Client: One arginine on this target stands out, with aromatic rings and an aspartate from the binder crowding around it. The protein is an RNA 2',3'-cyclic phosphodiesterase from Polyangiaceae, and its partner is a 65-residue minibinder.

The target sequence: MRVFVAVEPGADQLRKINSFVEKLTPKAPSAKWVDPAGLHVSLAFLGDIAEERLPLVIAAAESASALHRPLTLRLGKGGVFGAGRRPRVLWLEVTGDVDELGAVRRDLEQALAMSTGYVPEMERFEPHLTLARSRDPRGDTALETCAQMLADEDFGEVRVAELVVYQSELTPKGARYTVMARAPLTALLQV

The starting binder: MKTREEEILIERILNRLQQYFDPDMFGGYPSTAEIREILEAMNSSELEKLAKMDADELFDFFLKQ

Predicted complex (target, then binder):
Amino acid sequence: MRVFVAVEPGADQLRKINSFVEKLTPKAPSAKWVDPAGLHVSLAFLGDIAEERLPLVIAAAESASALHRPLTLRLGKGGVFGAGRRPRVLWLEVTGDVDELGAVRRDLEQALAMSTGYVPEMERFEPHLTLARSRDPRGDTALETCAQMLADEDFGEVRVAELVVYQSELTPKGARYTVMARAPLTALLQV
Amino acid sequence: MKTREEEILIERILNRLQQYFDPDMFGGYPSTAEIREILEAMNSSELEKLAKMDADELFDFFLKQ
Repeated sequence: MRVFVAVEPGADQLRKINSFVEKLTPKAPSAKWVDPAGLHVSLAFLGDIAEERLPLVIAAAESASALHRPLTLRLGKGGVFGAGRRPRVLWLEVTGDVDELGAVRRDLEQALAMSTGYVPEMERFEPHLTLARSRDPRGDTALETCAQMLADEDFGEVRVAELVVYQSELTPKGARYTVMARAPLTALLQV
Repeated sequence: MKTREEEILIERILNRLQQYFDPDMFGGYPSTAEIREILEAMNSSELEKLAKMDADELFDFFLKQ
């Protein structure tokens, strides 16, 4: 089973994003748009794991989440990965408590490494919320147009109170995401 | 046969690529399993070169495979 750990936007932010995305989808008709219910900010991808290892992933997420208090993030302007003439992923920028989110990710990756043998990516954390992917691996220039339409947008603040363990299933229509567990951020303030 | 250090490089390369693109979401592109096979065939010097690439450079590298 394909598994990853992420955080979710709030309902208000989802409504604002989805309303704007409705204006974008006609501009990129060939793109693979993420299901609105599946919008997320990824922290760690485990890839394909044996199903019996899922409890170890959940326990690692719970171990990491217990060390941190809830965070406030901000969903900002649009951008793309695959810069130049090969835009492949359309995303929203994540700002706000990103240093704290990085600390959550480091603790999560360390817990996953200890329990599952996961190899952390320590040097490259650029948190983002994926909106769409090109269908063609050579890119979709319409995604650059969508990013320009998002250039001055600000979808506001997101309170992050939990980590989410997802299963990802590949379907002909794109990825289907299923929540496998939720791990609350329960650390108390040290005052 | 891969050393522990080479195995770590392979996993870092795959994790970087998955973090930003997810190869299995792209038709006409090598799967994560196929990319792993390519990496398993590389020597330490080649793996170290790839491990210095960003995700965009890695994506373009495997697009030519």

How do they meet?

Consultant: That arginine is the target's Arg88. The binder covers it and the surrounding strands and loops with helix 1, the loop that follows, and helix 4. Every structure and outcome here is computed, with binding judged from predicted interfaces and never measured.

Client: What happens with glutamate in place of Phe26, in the binder's loop?

Consultant: Predicted binding is greatly reduced. Phe26 lies against the target's Arg88, Arg133 and Pro137, whereas the mutant has no reliable pose. Arginines might seem to invite an acid, but their flat ends and long stems also suit a ring, which appears to matter more here.

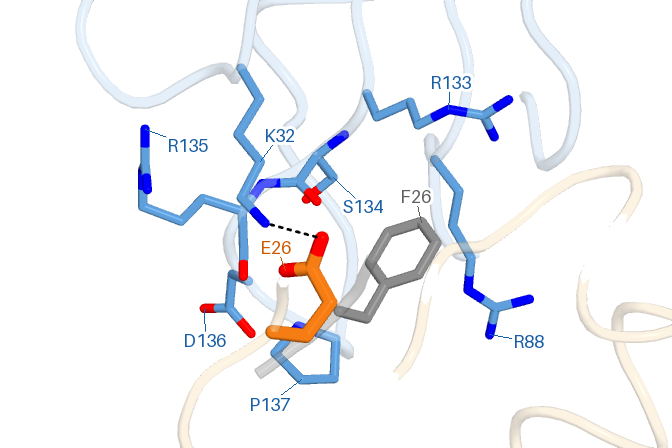
Glutamate in place of Phe26 near the target's Arg88, Arg133 and Pro137, with the old side chain gray, the new one orange and target residues blue. Dashes in these pictures mark polar contacts in a single prediction; the text follows the consensus of the predictions, so the two can differ.

Client: What about leucine in place of Phe21, in helix 1, with glutamine in place of Phe59, in helix 4?

Consultant: The pair is predicted to be strongly deleterious. Phe21 rests on the target's Phe81, Arg88 and Val89, and Phe59 on Arg88 and Pro137. Without them, the binder cannot be placed with confidence. Stripping rings from around Arg88 is a likely cause, though either change could be responsible.

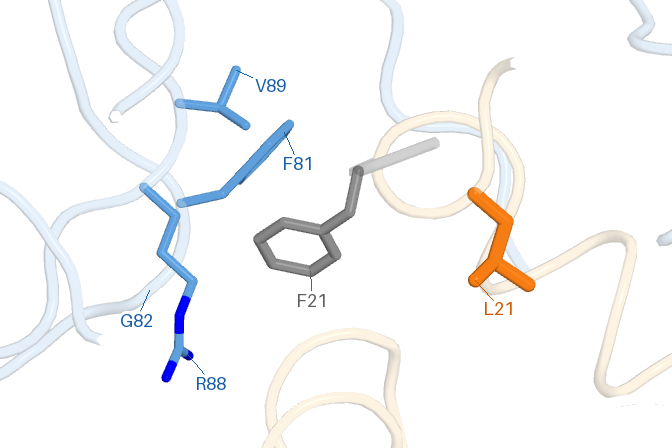
Leucine in place of Phe21, overlaid on the earlier pose, beside the target's Phe81, Arg88 and Val89.

Client: And glutamate in place of Gln19, in helix 1?

Consultant: It ranks far worse. Gln19 only grazes the target, near Ser42, Leu43, Phe125 and His128, yet the mutant yields no trustworthy pose. Such light contact does not explain the loss, although a charge may be costly in this partly nonpolar recess.

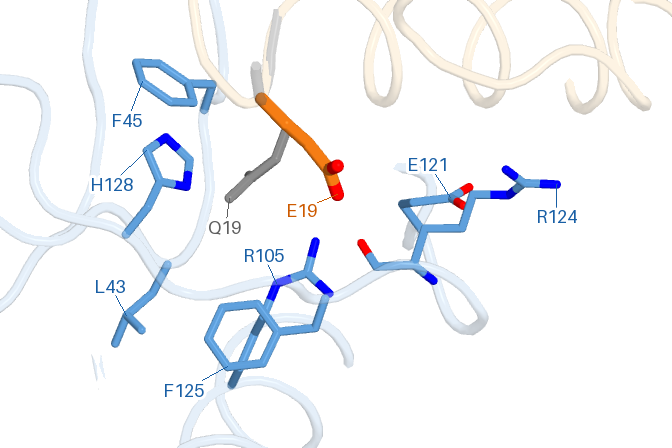
Glutamate in place of Gln19, overlaid on the earlier pose, near the target's Leu43, Phe125 and His128.

Client: How does threonine in place of Glu11, also in helix 1, fare?

Consultant: The modelled interface deteriorates. Both side chains touch the target's Val119, so the contacts offer no explanation. Threonine is generally less comfortable in a helix, which may contribute. The starting binder remains the best design so far.

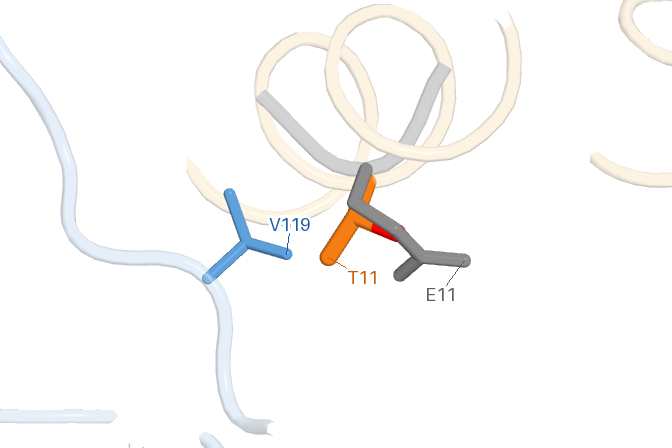
Threonine in place of Glu11, next to the target's Val119.

Client: What does glutamine in place of Met25, in the loop, do?

Consultant: Predicted binding is improved. Glutamine keeps the backbone hydrogen bond to the target's Lys32 and the packing against Arg133 and Leu170. It gives up Ala175 but adds a hydrogen bond to Arg133, so an amide of similar reach seems to suit this partly polar spot. Elsewhere, the binder's Asn15 gains a hydrogen bond to the target's Tyr118, and its Arg16 settles against Glu121. This mutant becomes the best design so far.

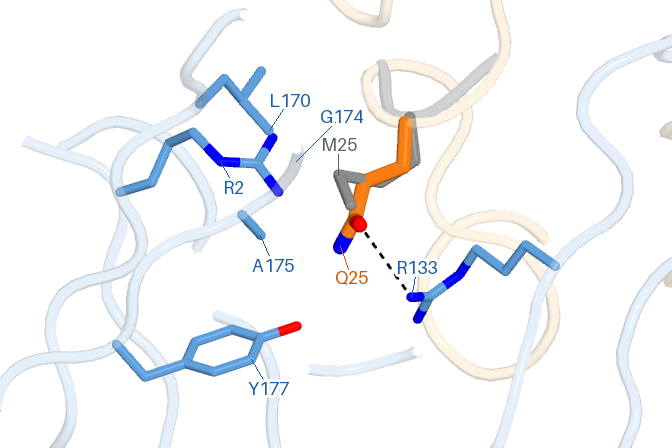
Glutamine in place of Met25, among the target's Arg133, Leu170 and Ala175.

Client: On that design, what about tryptophan in place of Phe26?

Consultant: The change is predicted to be beneficial. Tryptophan retains the target's Arg88, Arg133 and Pro137, reaches Val89, and hydrogen bonds to Ser134, including its backbone. The larger ring and its NH group plausibly account for the gain. Meanwhile, the binder's Gln19 trades a hydrogen bond with Arg105 for one with the Ser42 backbone, and its Asn15 lets go of Tyr118. Trp26 is carried forward with Gln25.

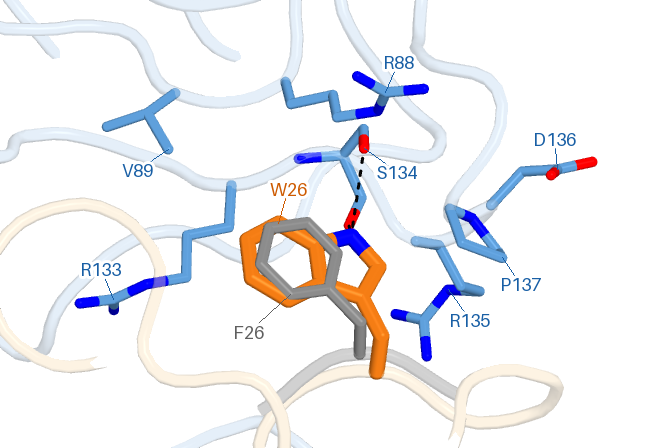
Tryptophan in place of Phe26, with the target's Arg88, Val89, Arg133, Ser134 and Pro137.

Client: And tyrosine in place of Phe21?

Consultant: Predicted binding is essentially unchanged. The ring still sits on the target's Phe81, Arg88 and Val89, and gains a hydrogen bond to the Gly82 backbone. However, the binder's Gln25 loses its bond to Arg133, and its Gln19 switches from Ser42 back to Arg105. These shifts may cancel out. Phe21 stays.

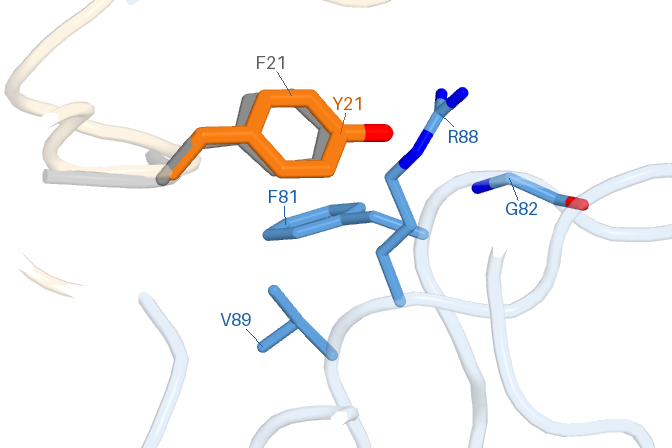
Tyrosine in place of Phe21, beside the target's Phe81, Gly82, Arg88 and Val89.

Client: What comes of tyrosine in place of Gln19, with glutamate in place of Lys64 in helix 4?

Consultant: This mutant ranks better. Tyr19 preserves the hydrogen bond to the target's Ser42 backbone and adds packing against Ser42, Leu43, Phe125 and His128. Lys64 has no lasting contact, and Glu64 merely brushes the target's Arg86. Filling the recess is an appealing explanation, but the changes arrive together, so neither can claim the credit. Both join the best design so far.

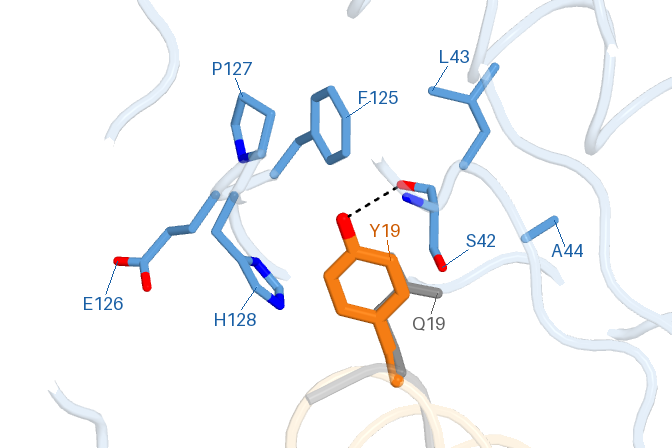
Tyrosine in place of Gln19, among the target's Ser42, Leu43, Phe125 and His128.

Client: How about lysine in place of Phe21, with leucine in place of Phe59?

Consultant: The modelled interface deteriorates sharply, and no dependable pose emerges. Both rings leave the target's Arg88, along with their packing on Phe81, Val89 and Pro137. Lysine would also bring like charge near that arginine, while leucine is hydrophobic but lacks a flat face. Their separate effects are unknown.

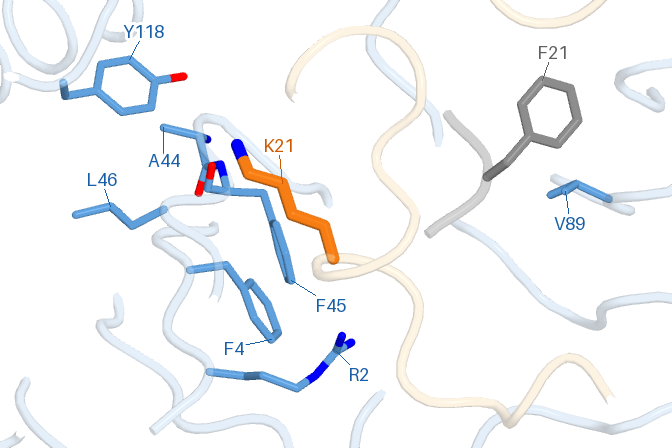
Lysine in place of Phe21, overlaid on the earlier pose, with the target's Phe45, Val89 and Tyr118.

Client: And serine in place of Tyr19, with aspartate in place of Trp26?

Consultant: Together they are predicted to be very harmful. The mutant has no convincing placement. Serine is probably too short for the target's recess at Leu43 and Phe125, and aspartate cannot cover the surface from Arg88 to Pro137 as tryptophan does. The result echoes glutamate at binder position 26, though here the blame may be shared.

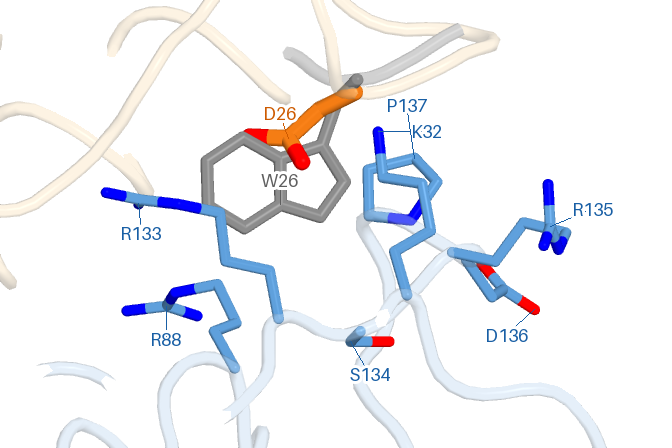
Aspartate in place of Trp26, near the target's Arg88, Arg133, Ser134 and Pro137.

Client: What about glutamate in place of Arg16, in helix 1, with arginine in place of Asp24, in the loop?

Consultant: Predicted binding is severely reduced. Arg16 forms a salt bridge with the target's Glu121 and leans on Glu123, while Asp24 pairs with the target's Arg2. Each reversal would set like charges face to face, which may be why the pose becomes uncertain. Either or both could be at fault.

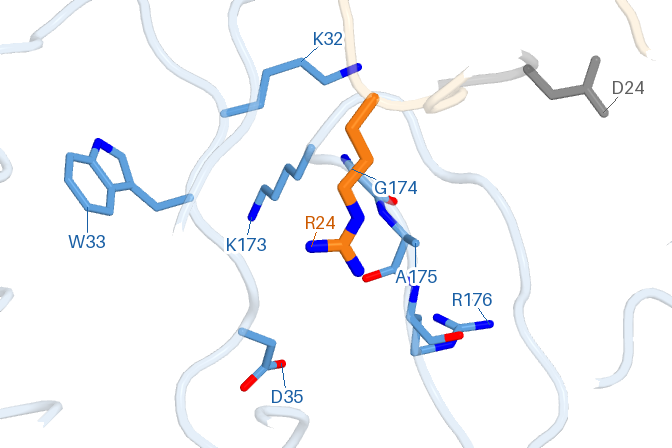
Arginine in place of Asp24, overlaid on the earlier pose, near the target's Lys32, Trp33 and Asp35.

Client: How does glutamate in place of Gln18, in helix 1, compare?

Consultant: It ranks worse than the best design so far. Either residue rests on the target's Phe45, and the mutant even gains hydrogen bonds from the binder's Asn15 to Tyr118 and its Tyr20 to Glu126. The contacts do not account for the drop, but an aromatic neighbour may prefer a neutral amide to a charge.

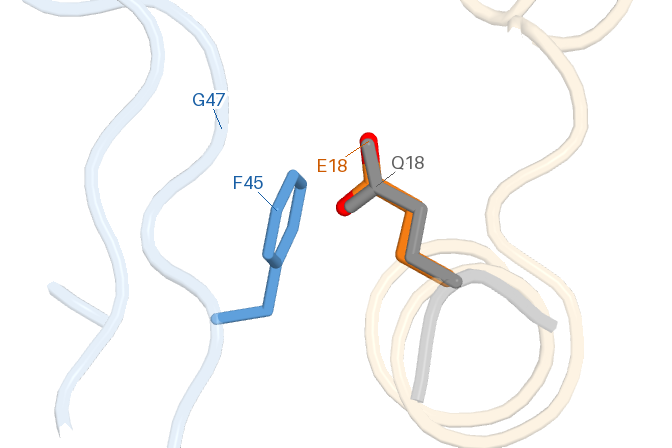
Glutamate in place of Gln18, beside the target's Phe45 and Gly47.

Client: And aspartate in place of Gln25, with phenylalanine in place of Trp26?

Consultant: The combination is predicted to be deleterious. Asp25 keeps the backbone bond to the target's Lys32 and the contact with Leu170, and adds a salt bridge to Lys32, but it loses Arg133. Phe26 holds only Pro137, without tryptophan's contacts to Arg88, Val89, Arg133 and Ser134. The new salt bridge apparently cannot make up for the loop's looser fit.

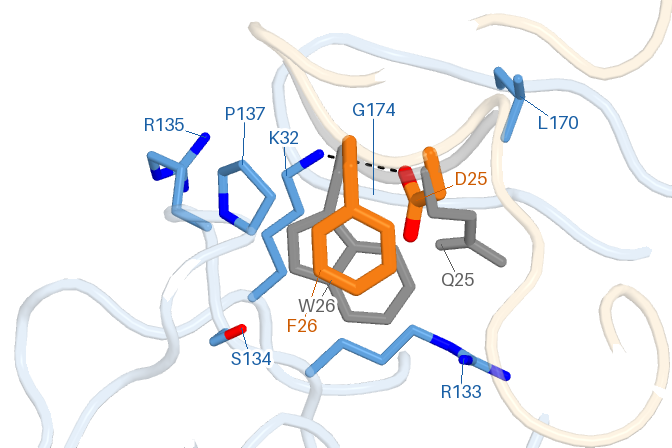
Phenylalanine in place of Trp26 and aspartate in place of Gln25, with the target's Lys32, Arg133, Pro137 and Leu170.

Client: What does threonine in place of Tyr19 do?

Consultant: The modelled interface deteriorates greatly. Threonine only skims the target's His128, losing the Ser42 hydrogen bond and the packing on Leu43 and Phe125. This change stands alone, so it shows that position 19 matters to the prediction. The recess seems to favor a long, uncharged side chain, which also fits the glutamine, glutamate and serine results.

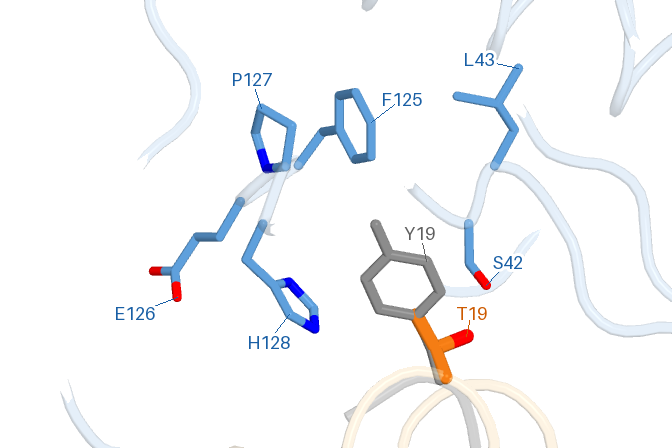
Threonine in place of Tyr19, near the target's Ser42, Leu43, Phe125 and His128.

Client: And lysine in place of Tyr20, in helix 1, with phenylalanine in place of Trp26?

Consultant: That pair is predicted to be roughly neutral. Lys20 keeps the target's Phe81, drops His128, and replaces packing on Glu126 with a salt bridge. Phe26 loses Val89 and Ser134 but this time holds Arg88, Arg133 and Pro137. The binder's Tyr19 also leaves Leu43 and bonds to the Glu126 backbone. The salt bridge may offset the smaller ring, though lysine alone is untested. Neither change is kept.

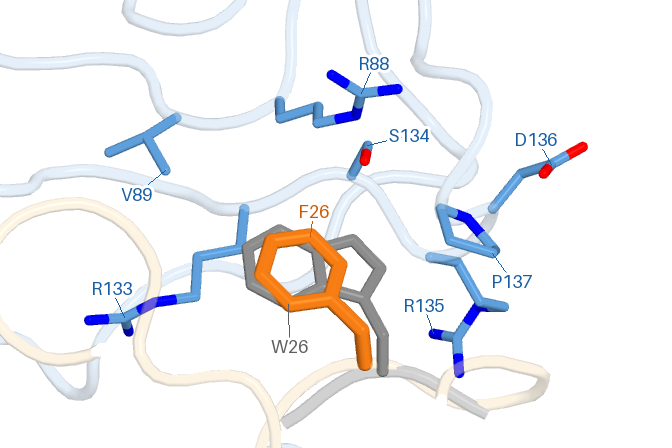
Phenylalanine in place of Trp26, with the target's Arg88, Arg133, Ser134 and Pro137.

Client: Which design is best overall?

Consultant: The one carrying Tyr19, Gln25, Trp26 and Glu64. It ranks far better than the start, and its predicted interface is confident.

Its sequence: MKTREEEILIERILNRLQYYFDPDQWGGYPSTAEIREILEAMNSSELEKLAKMDADELFDFFLEQ

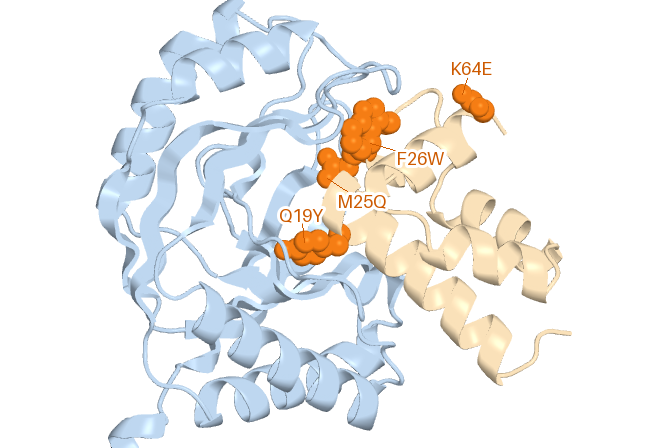
The final complex, with the target pale blue, the binder pale orange and side chains that differ from the start as orange spheres.

Client: So what does this target want from a binder?

Consultant: The predictions favor aromatic rings around the target's Arg88. That means tryptophan at binder position 26, where it also bonds to Ser134, phenylalanine or tyrosine at 21, and probably phenylalanine at 59, although that ring is never changed alone. They also favor tyrosine at 19, in the recess by Leu43, Phe125 and His128, and glutamine at 25, within reach of Arg133.

Around this core, the preferred design matches charges: the binder's Arg16 with the target's Glu121, Asp22 and Asp24 with Arg2, and Asp60 with Arg86 and Arg88. Position 20 looks more tolerant, on the evidence of one paired change.

The predictions argue against acids at binder positions 18, 19 and 26, short side chains at 19, threonine at 11, removing the rings at 21 and 59 together, and reversing the charges at 16 and 24 together. Even beside arginines, they favor a well-fitted ring over a simple opposite charge at position 26.